The site on this target, an Rv3235 family protein from an unclassified Rathayibacter, posed a problem of covering nonpolar surface among charges. Its strands displayed valine, isoleucine, leucine and tryptophan side chains, interspersed with glutamates and arginines that are costly to strip of water. The starting minibinder had three helices and 63 residues.

Target sequence, possibly one domain of the protein: MITDEVYHHLQKRVVPAARARSLRKRTAQRVPFTVGRVIVTEPRDGVVEGVVLVHHRARSRAVAIRLEGTDARWRATAINVL

Starting binder: SELEEALRKFQRAVKKLRESPPNSETAVEVLELAAEFIRVLSEEGETEEAVVKKISAVLLKLS

Co-folded model of the target and the binder:
């Protein structure tokens, strides 16, 4: 039951156009990660895999997502940072 | 905002995949929109851990 955190976070992020002079937060010293290569494959019928390469400072990691489908529905069977 | 739109597109694709017969094109679309949502979250300064939690929350709608 991890369903509402994104919506709650979005509702709290108010940046009015007239007061949007500070797009740079007080966390300006944080280096955000960046998205590099995105690789999506279908290794076999009913399996779709995605790898989103992310770079943070001098480190590269992958967000790996695996979806498996049967006749009735799809499921996310893996969501990992590698 | 760009974040709200990226989330909306991702959620819409997940709903489409859940409500349709199995369709690998839609599953690929879900993953591509997840990647776009990840990119936008990174530009907002989210941590990797927070990003994974947010992606997982949307993908749990498949089950």
């Amino acid at each position: 039951m991890i369903t509402d955190e994104v919506y709650h976070h979005l509702q709290k992020r108010v940046v009015p156009a007239a007061r949007a002079r500070s797009l740079r937060k007080r966390t300006a010293q944080r280096v955000p990660f960046t998205v590099g290569r995105v690789i999506v494959t279908e290794p076999r019928d009913g399996v779709v895999e995605g790898v989103v390469l992310v770079h943070h400072r001098a480190r590269s990691r992958a967000v790996a997502i695996r979806l498996e489908g049967t006749d009735a529905r799809w499921r996310a069977t893996a969501i990992n940072v590698l | 905002s760009e974040l709200e739109e990226a989330l909306r597109k991702f959620q819409r694709a997940v709903k489409k995949l859940r409500e349709s017969p199995p369709n690998s094109e839609t599953a690929v679309e879900v993953l591509e929109l997840a990647a776009e949502f990840i990119r936008v979250l990174s530009e907002e300064g989210e941590t990797e851990e927070a990003v994974v939690k947010k992606i997982s929350a949307v993908l749990l709608k498949l089950s």

Structures and outcomes alike were computed, and no assay was involved. Each variant carried one binder mutation and was compared with the reference, the best design up to that point.

## Variant 1: p.Ile38Leu

With p.Ile38Leu, recognition of the target was predicted to continue essentially unaltered. In helix 2, isoleucine lay against target Phe33 and Val52; leucine kept both and also reached Val63. The patch appeared to accept either isomer, and the starting design remained the reference.

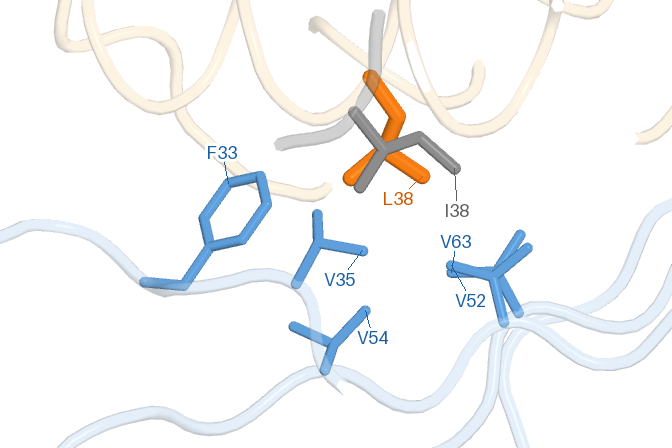
p.Ile38Leu near target Phe33, Val52 and Val63, with the old side chain gray, the new one orange and target residues blue. Here and below, any dashes link polar atoms that lie close in one sampled model; only those that persist from model to model count as bonds in the text.

## Variant 2: p.Ser63Asn

The p.Ser63Asn substitution enhanced predicted affinity. The C-terminal serine had only grazed target Arg73, whereas asparagine rested against Arg75 and hydrogen-bonded to the backbone of Ala76. The longer amide probably reached a strand backbone group that serine could not. This variant became the reference.

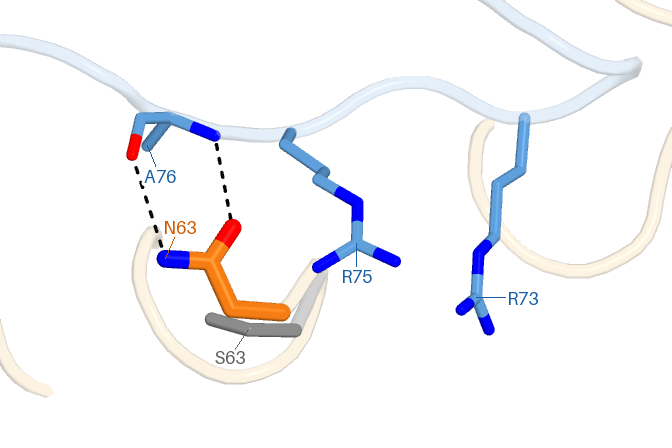
p.Ser63Asn with target Arg73, Arg75 and Ala76.

## Variant 3: p.Leu31Ile

Modeling suggested that, upon p.Leu31Ile, the binder retained its affinity. This helix 2 side chain kept target Val40, Ile65 and Leu67, but traded Val48 and Glu49 for Gly50, while binder Pro22 gained contact with target Trp74. Similar nonpolar coverage may explain the tie. Leucine stayed.

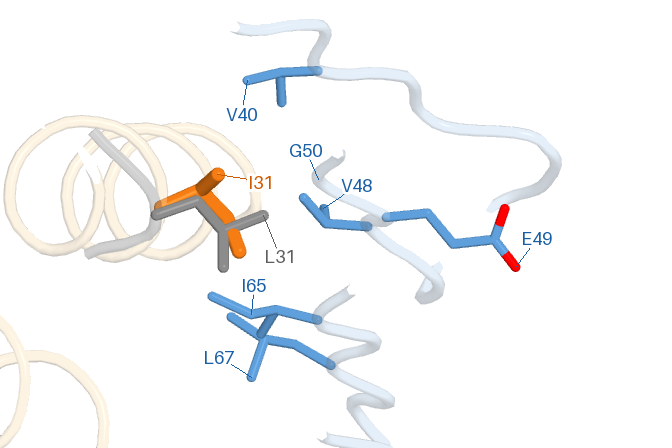
p.Leu31Ile among target Val40, Val48, Glu49, Gly50, Ile65 and Leu67.

## Variant 4: p.Glu44Pro

Evaluation of p.Glu44Pro gave far poorer predicted binding. Glutamate, at the end of helix 2, had only brushed target Lys25, yet the variant could not be placed confidently on the target. Proline lacks an amide hydrogen and restricts the backbone, so it may have distorted the helix end. It was discarded.

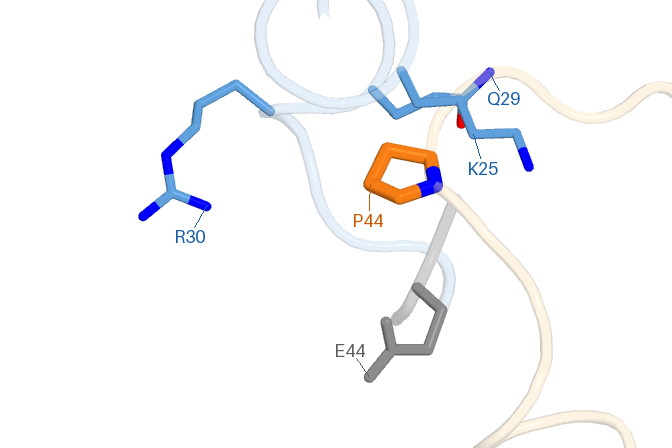
p.Glu44Pro, overlaid on the reference pose, near target Lys25, Gln29 and Arg30.

## Variant 5: p.Gly45Glu

When the binder took on p.Gly45Glu, its predicted engagement was preserved. The loop glycine had skimmed target Gln29, and glutamate touched Arg30 and Pro32 just as lightly. Binder Glu48 lost its salt bridge to target Arg61 at no evident net cost. Glycine was kept.

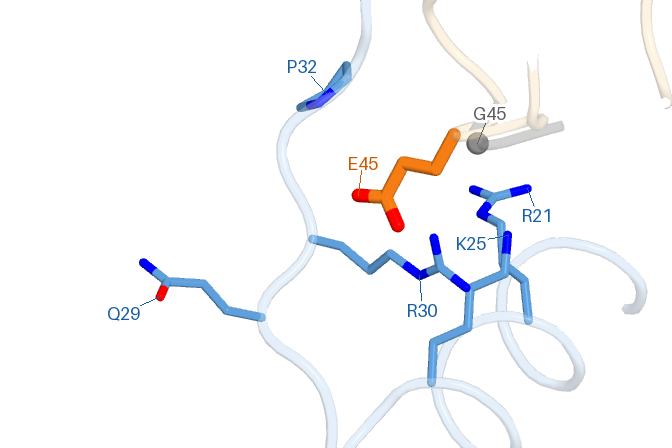
p.Gly45Glu near target Gln29, Arg30 and Pro32.

## Variant 6: p.Leu62Phe

As for p.Leu62Phe, computed binding got much worse. Leucine in helix 3 had leaned on target Arg75, but phenylalanine found no stable partner. The binder shifted, separating its Ala35 from target Val38 and bringing its Arg18 near the like-charged target Arg73. The rigid ring perhaps could not fit where leucine had, and it was dropped.

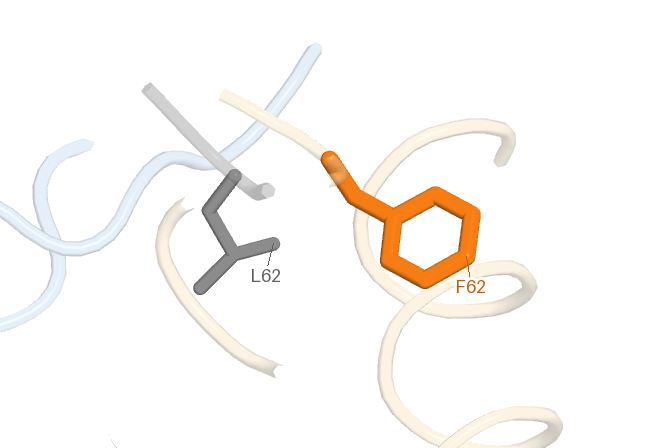
p.Leu62Phe, with the old binder overlaid on the new pose and no target residue close enough to draw.

## Variant 7: p.Val30Met

With p.Val30Met, recognition was expected to remain about the same. Both side chains met target Leu67 from helix 2, but the pose moved. Binder Glu36 gained a salt bridge to target Arg37, while binder Leu31 and Ala35 left target Val40 and Val38, respectively. Gains and losses apparently balanced, and valine stayed.

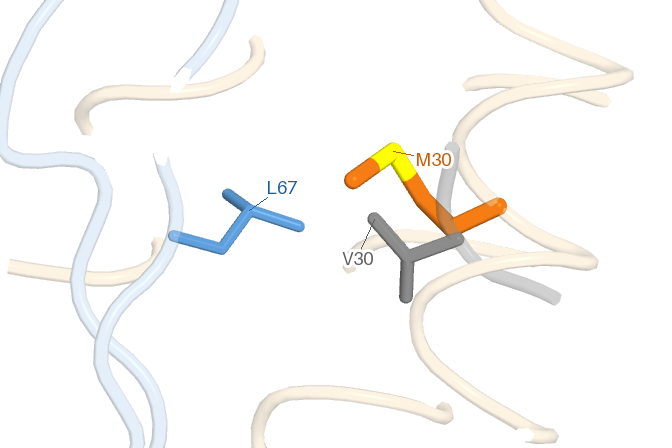
p.Val30Met beside target Leu67.

## Variant 8: p.Glu46Gln

The p.Glu46Gln substitution was neutral with respect to predicted affinity. Acid and amide alike made only glancing contact with target Phe33, so charge seemed to matter little at this loop position. The reference was unchanged.

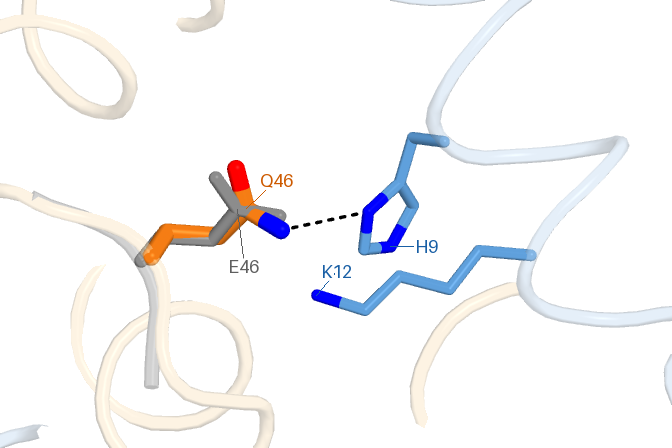
p.Glu46Gln, with the old binder overlaid on the new pose, near target His9 and Lys12.

## Variant 9: p.Leu59Gln

Modeling suggested that, upon p.Leu59Gln, the binder lost much of its affinity. Leucine in helix 3 had nestled against target Ile65 and Ile79; with glutamine, no reliable pose emerged. An amide would probably give up water there without gaining hydrogen bonds from the isoleucine side chains. Leucine was retained.

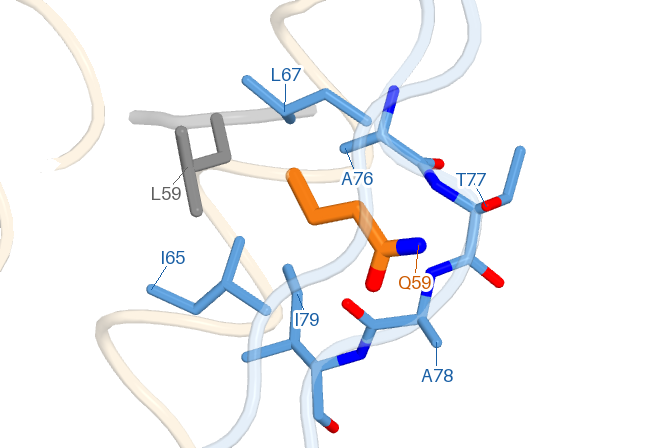
p.Leu59Gln, overlaid on the reference pose, near target Ile65, Leu67 and Ile79.

## Variant 10: p.Val30Tyr

Evaluation of p.Val30Tyr pointed to much weaker predicted binding. Valine had touched target Leu67, but the tyrosine variant had no dependable placement. Since flexible methionine had been tolerated, though with a shift, the bulky, rigid phenol may have exceeded the available room. It was not adopted.

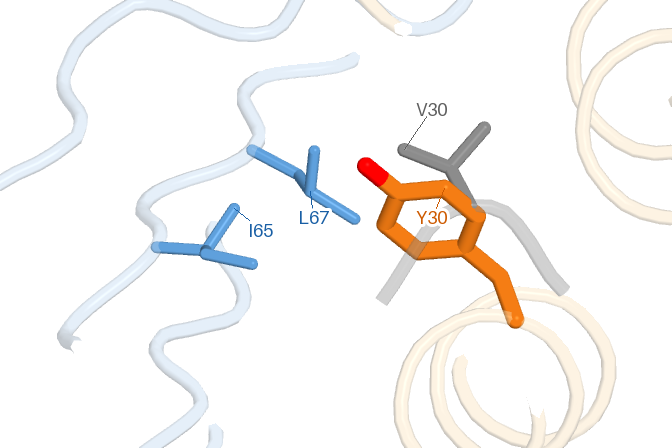
p.Val30Tyr near target Ile65 and Leu67.

## Variant 11: p.Val28Lys

When the binder took on p.Val28Lys, its predicted engagement was enhanced. Lysine kept valine's contacts from helix 2 to target Val40 and Val48 and added a salt bridge to Glu42; binder Glu32 also reached target Val40. Lysine likely suited this border because its methylenes could cover nonpolar surface while its tip met the acid. This became the reference, with Asn63 carried along.

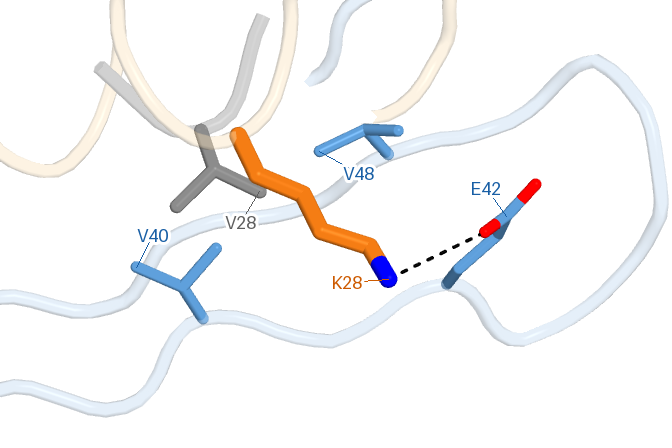
p.Val28Lys with target Val40, Glu42 and Val48.

## Variant 12: p.Asn63Ser

Turning to p.Asn63Ser, computed binding got worse. The terminal asparagine had hydrogen-bonded to the backbone of target Ala76 and, through its own backbone, to Arg73. Serine merely grazed Arg73. The reversion supported the value of asparagine in a second background, and Asn63 stayed.

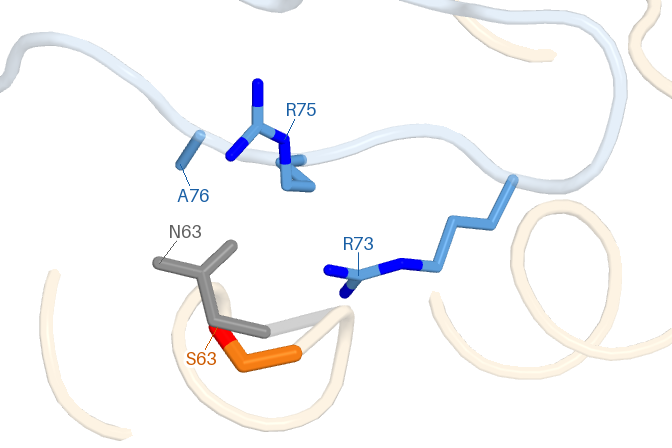
p.Asn63Ser with target Arg73, Arg75 and Ala76.

## Variant 13: p.Leu17Asn

With p.Leu17Asn, recognition was predicted to deteriorate sharply. Asparagine in helix 1 still touched target Trp74, as leucine had, but a small polar amide was probably a poor cover for the indole. Although binder Asn23 gained a backbone hydrogen bond to that tryptophan, binder Glu32 and Leu62 lost target Val40 and Arg75, respectively. The mutation was discarded.

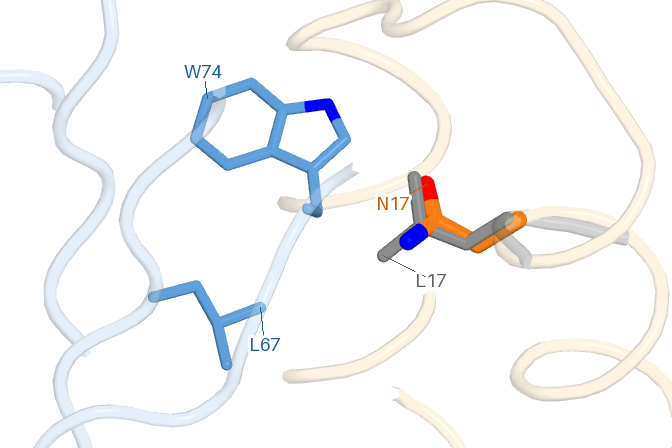
p.Leu17Asn beside target Leu67 and Trp74.

## Variant 14: p.Ala35Leu

The p.Ala35Leu substitution greatly reduced predicted affinity. Alanine in helix 2 had touched target Val38, and leucine additionally reached Gly50, Val51, Val52 and Ile65. However, the pose shifted: binder Ile38 and Ser42 left target Phe33, and binder Arg39 left target Val35. The extra bulk seemed to pry the helix from its seat, so alanine stayed.

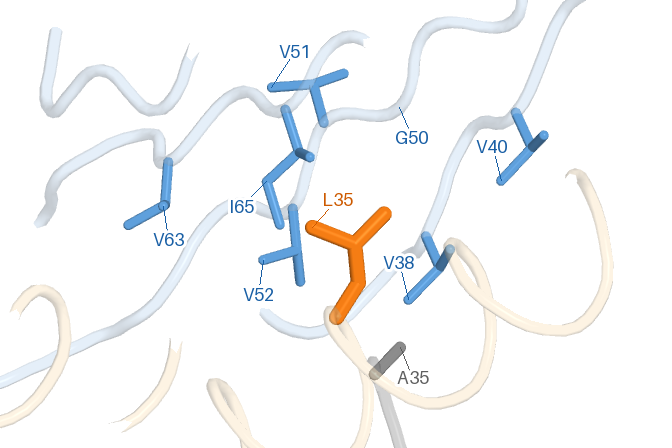
p.Ala35Leu among target Val38, Gly50, Val51, Val52 and Ile65.

## Variant 15: p.Glu48Leu

Modeling suggested that, upon p.Glu48Leu, the binder gained affinity. Glutamate in helix 3 had lain against target Phe33 and formed a salt bridge with Arg61; leucine kept only the Phe33 contact. A nonpolar neighbor for the ring was plausibly worth more than the ion pair, which had also seemed dispensable with p.Gly45Glu. This variant became the reference.

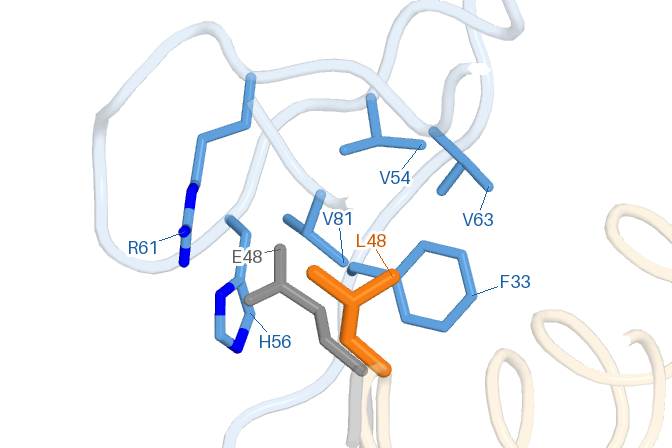
p.Glu48Leu near target Phe33, Val54, Arg61 and Val63.

## Variant 16: p.Leu62Glu

Evaluation of p.Leu62Glu yielded far poorer computed binding. Despite its complementary charge, glutamate did not hold target Arg75 as leucine had, and made no lasting contact. Binder Asn63 lost its hydrogen bond to target Ala76, and binder Ser24 left target Trp74. Together with the phenylalanine result, this implied a need for aliphatic shape, and leucine stayed.

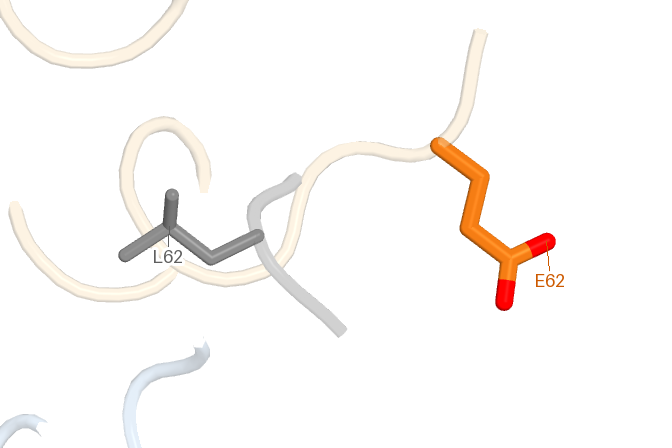
p.Leu62Glu, with the old binder overlaid on the new pose and no target residue near enough to show.

## Variant 17: p.Ala27Lys

When the binder took on p.Ala27Lys, its predicted engagement was severely impaired. Lysine kept alanine's contacts from helix 2 to target Val48 and Trp74 and formed a salt bridge with Glu42. However, binder Ser24 lost both its hydrogen bond to that glutamate and its contact with the tryptophan, and binder Pro22 left target Ala72. The long chain probably crowded a snug corner, and it was not kept.

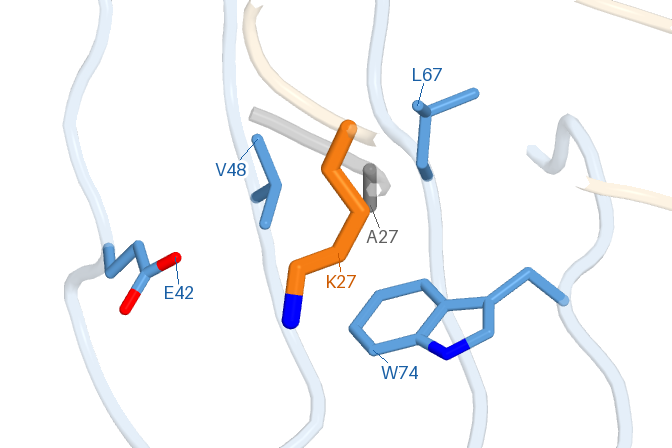
p.Ala27Lys among target Glu42, Val48, Leu67 and Trp74.

## What the predictions favored

The best design was p.Val28Lys + p.Glu48Leu + p.Ser63Asn. It had a confidently modeled interface and was predicted to bind far better than the starting binder.

Final binder: SELEEALRKFQRAVKKLRESPPNSETAKEVLELAAEFIRVLSEEGETLEAVVKKISAVLLKLN

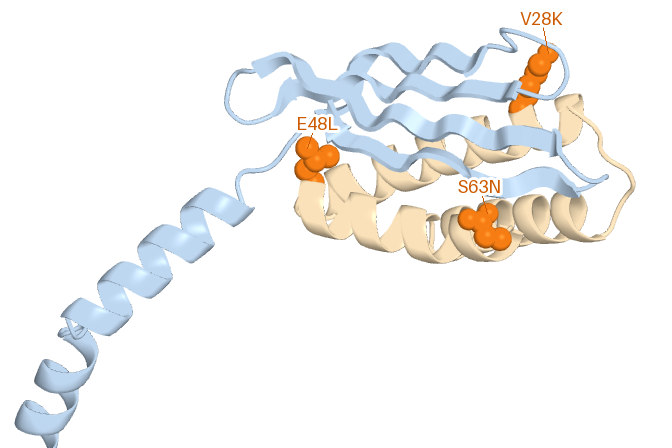
The final complex, target pale blue and binder pale orange, with side chains that differ from the start as orange spheres.

The predictions favored aliphatic coverage of the target's nonpolar surface: binder Leu17 on target Trp74, Leu59 on target Ile65 and Ile79, and Leu48 on target Phe33. Binder Leu62 was preferred along target Arg75. Either leucine or isoleucine served at binder positions 31 and 38, and valine or methionine at 30, while positions 27 and 35 did better with alanine than with the larger residues tried.

Polar groups were favored where they added a partner without displacing others, as with binder Lys28 at target Glu42 and binder Asn63 at the backbone of target Ala76. The models argued against amides at binder positions 17 and 59, the aromatic rings tried at 30 and 62, glutamate at 62, proline at 44, and any added contact that came at the cost of unseating its neighbors.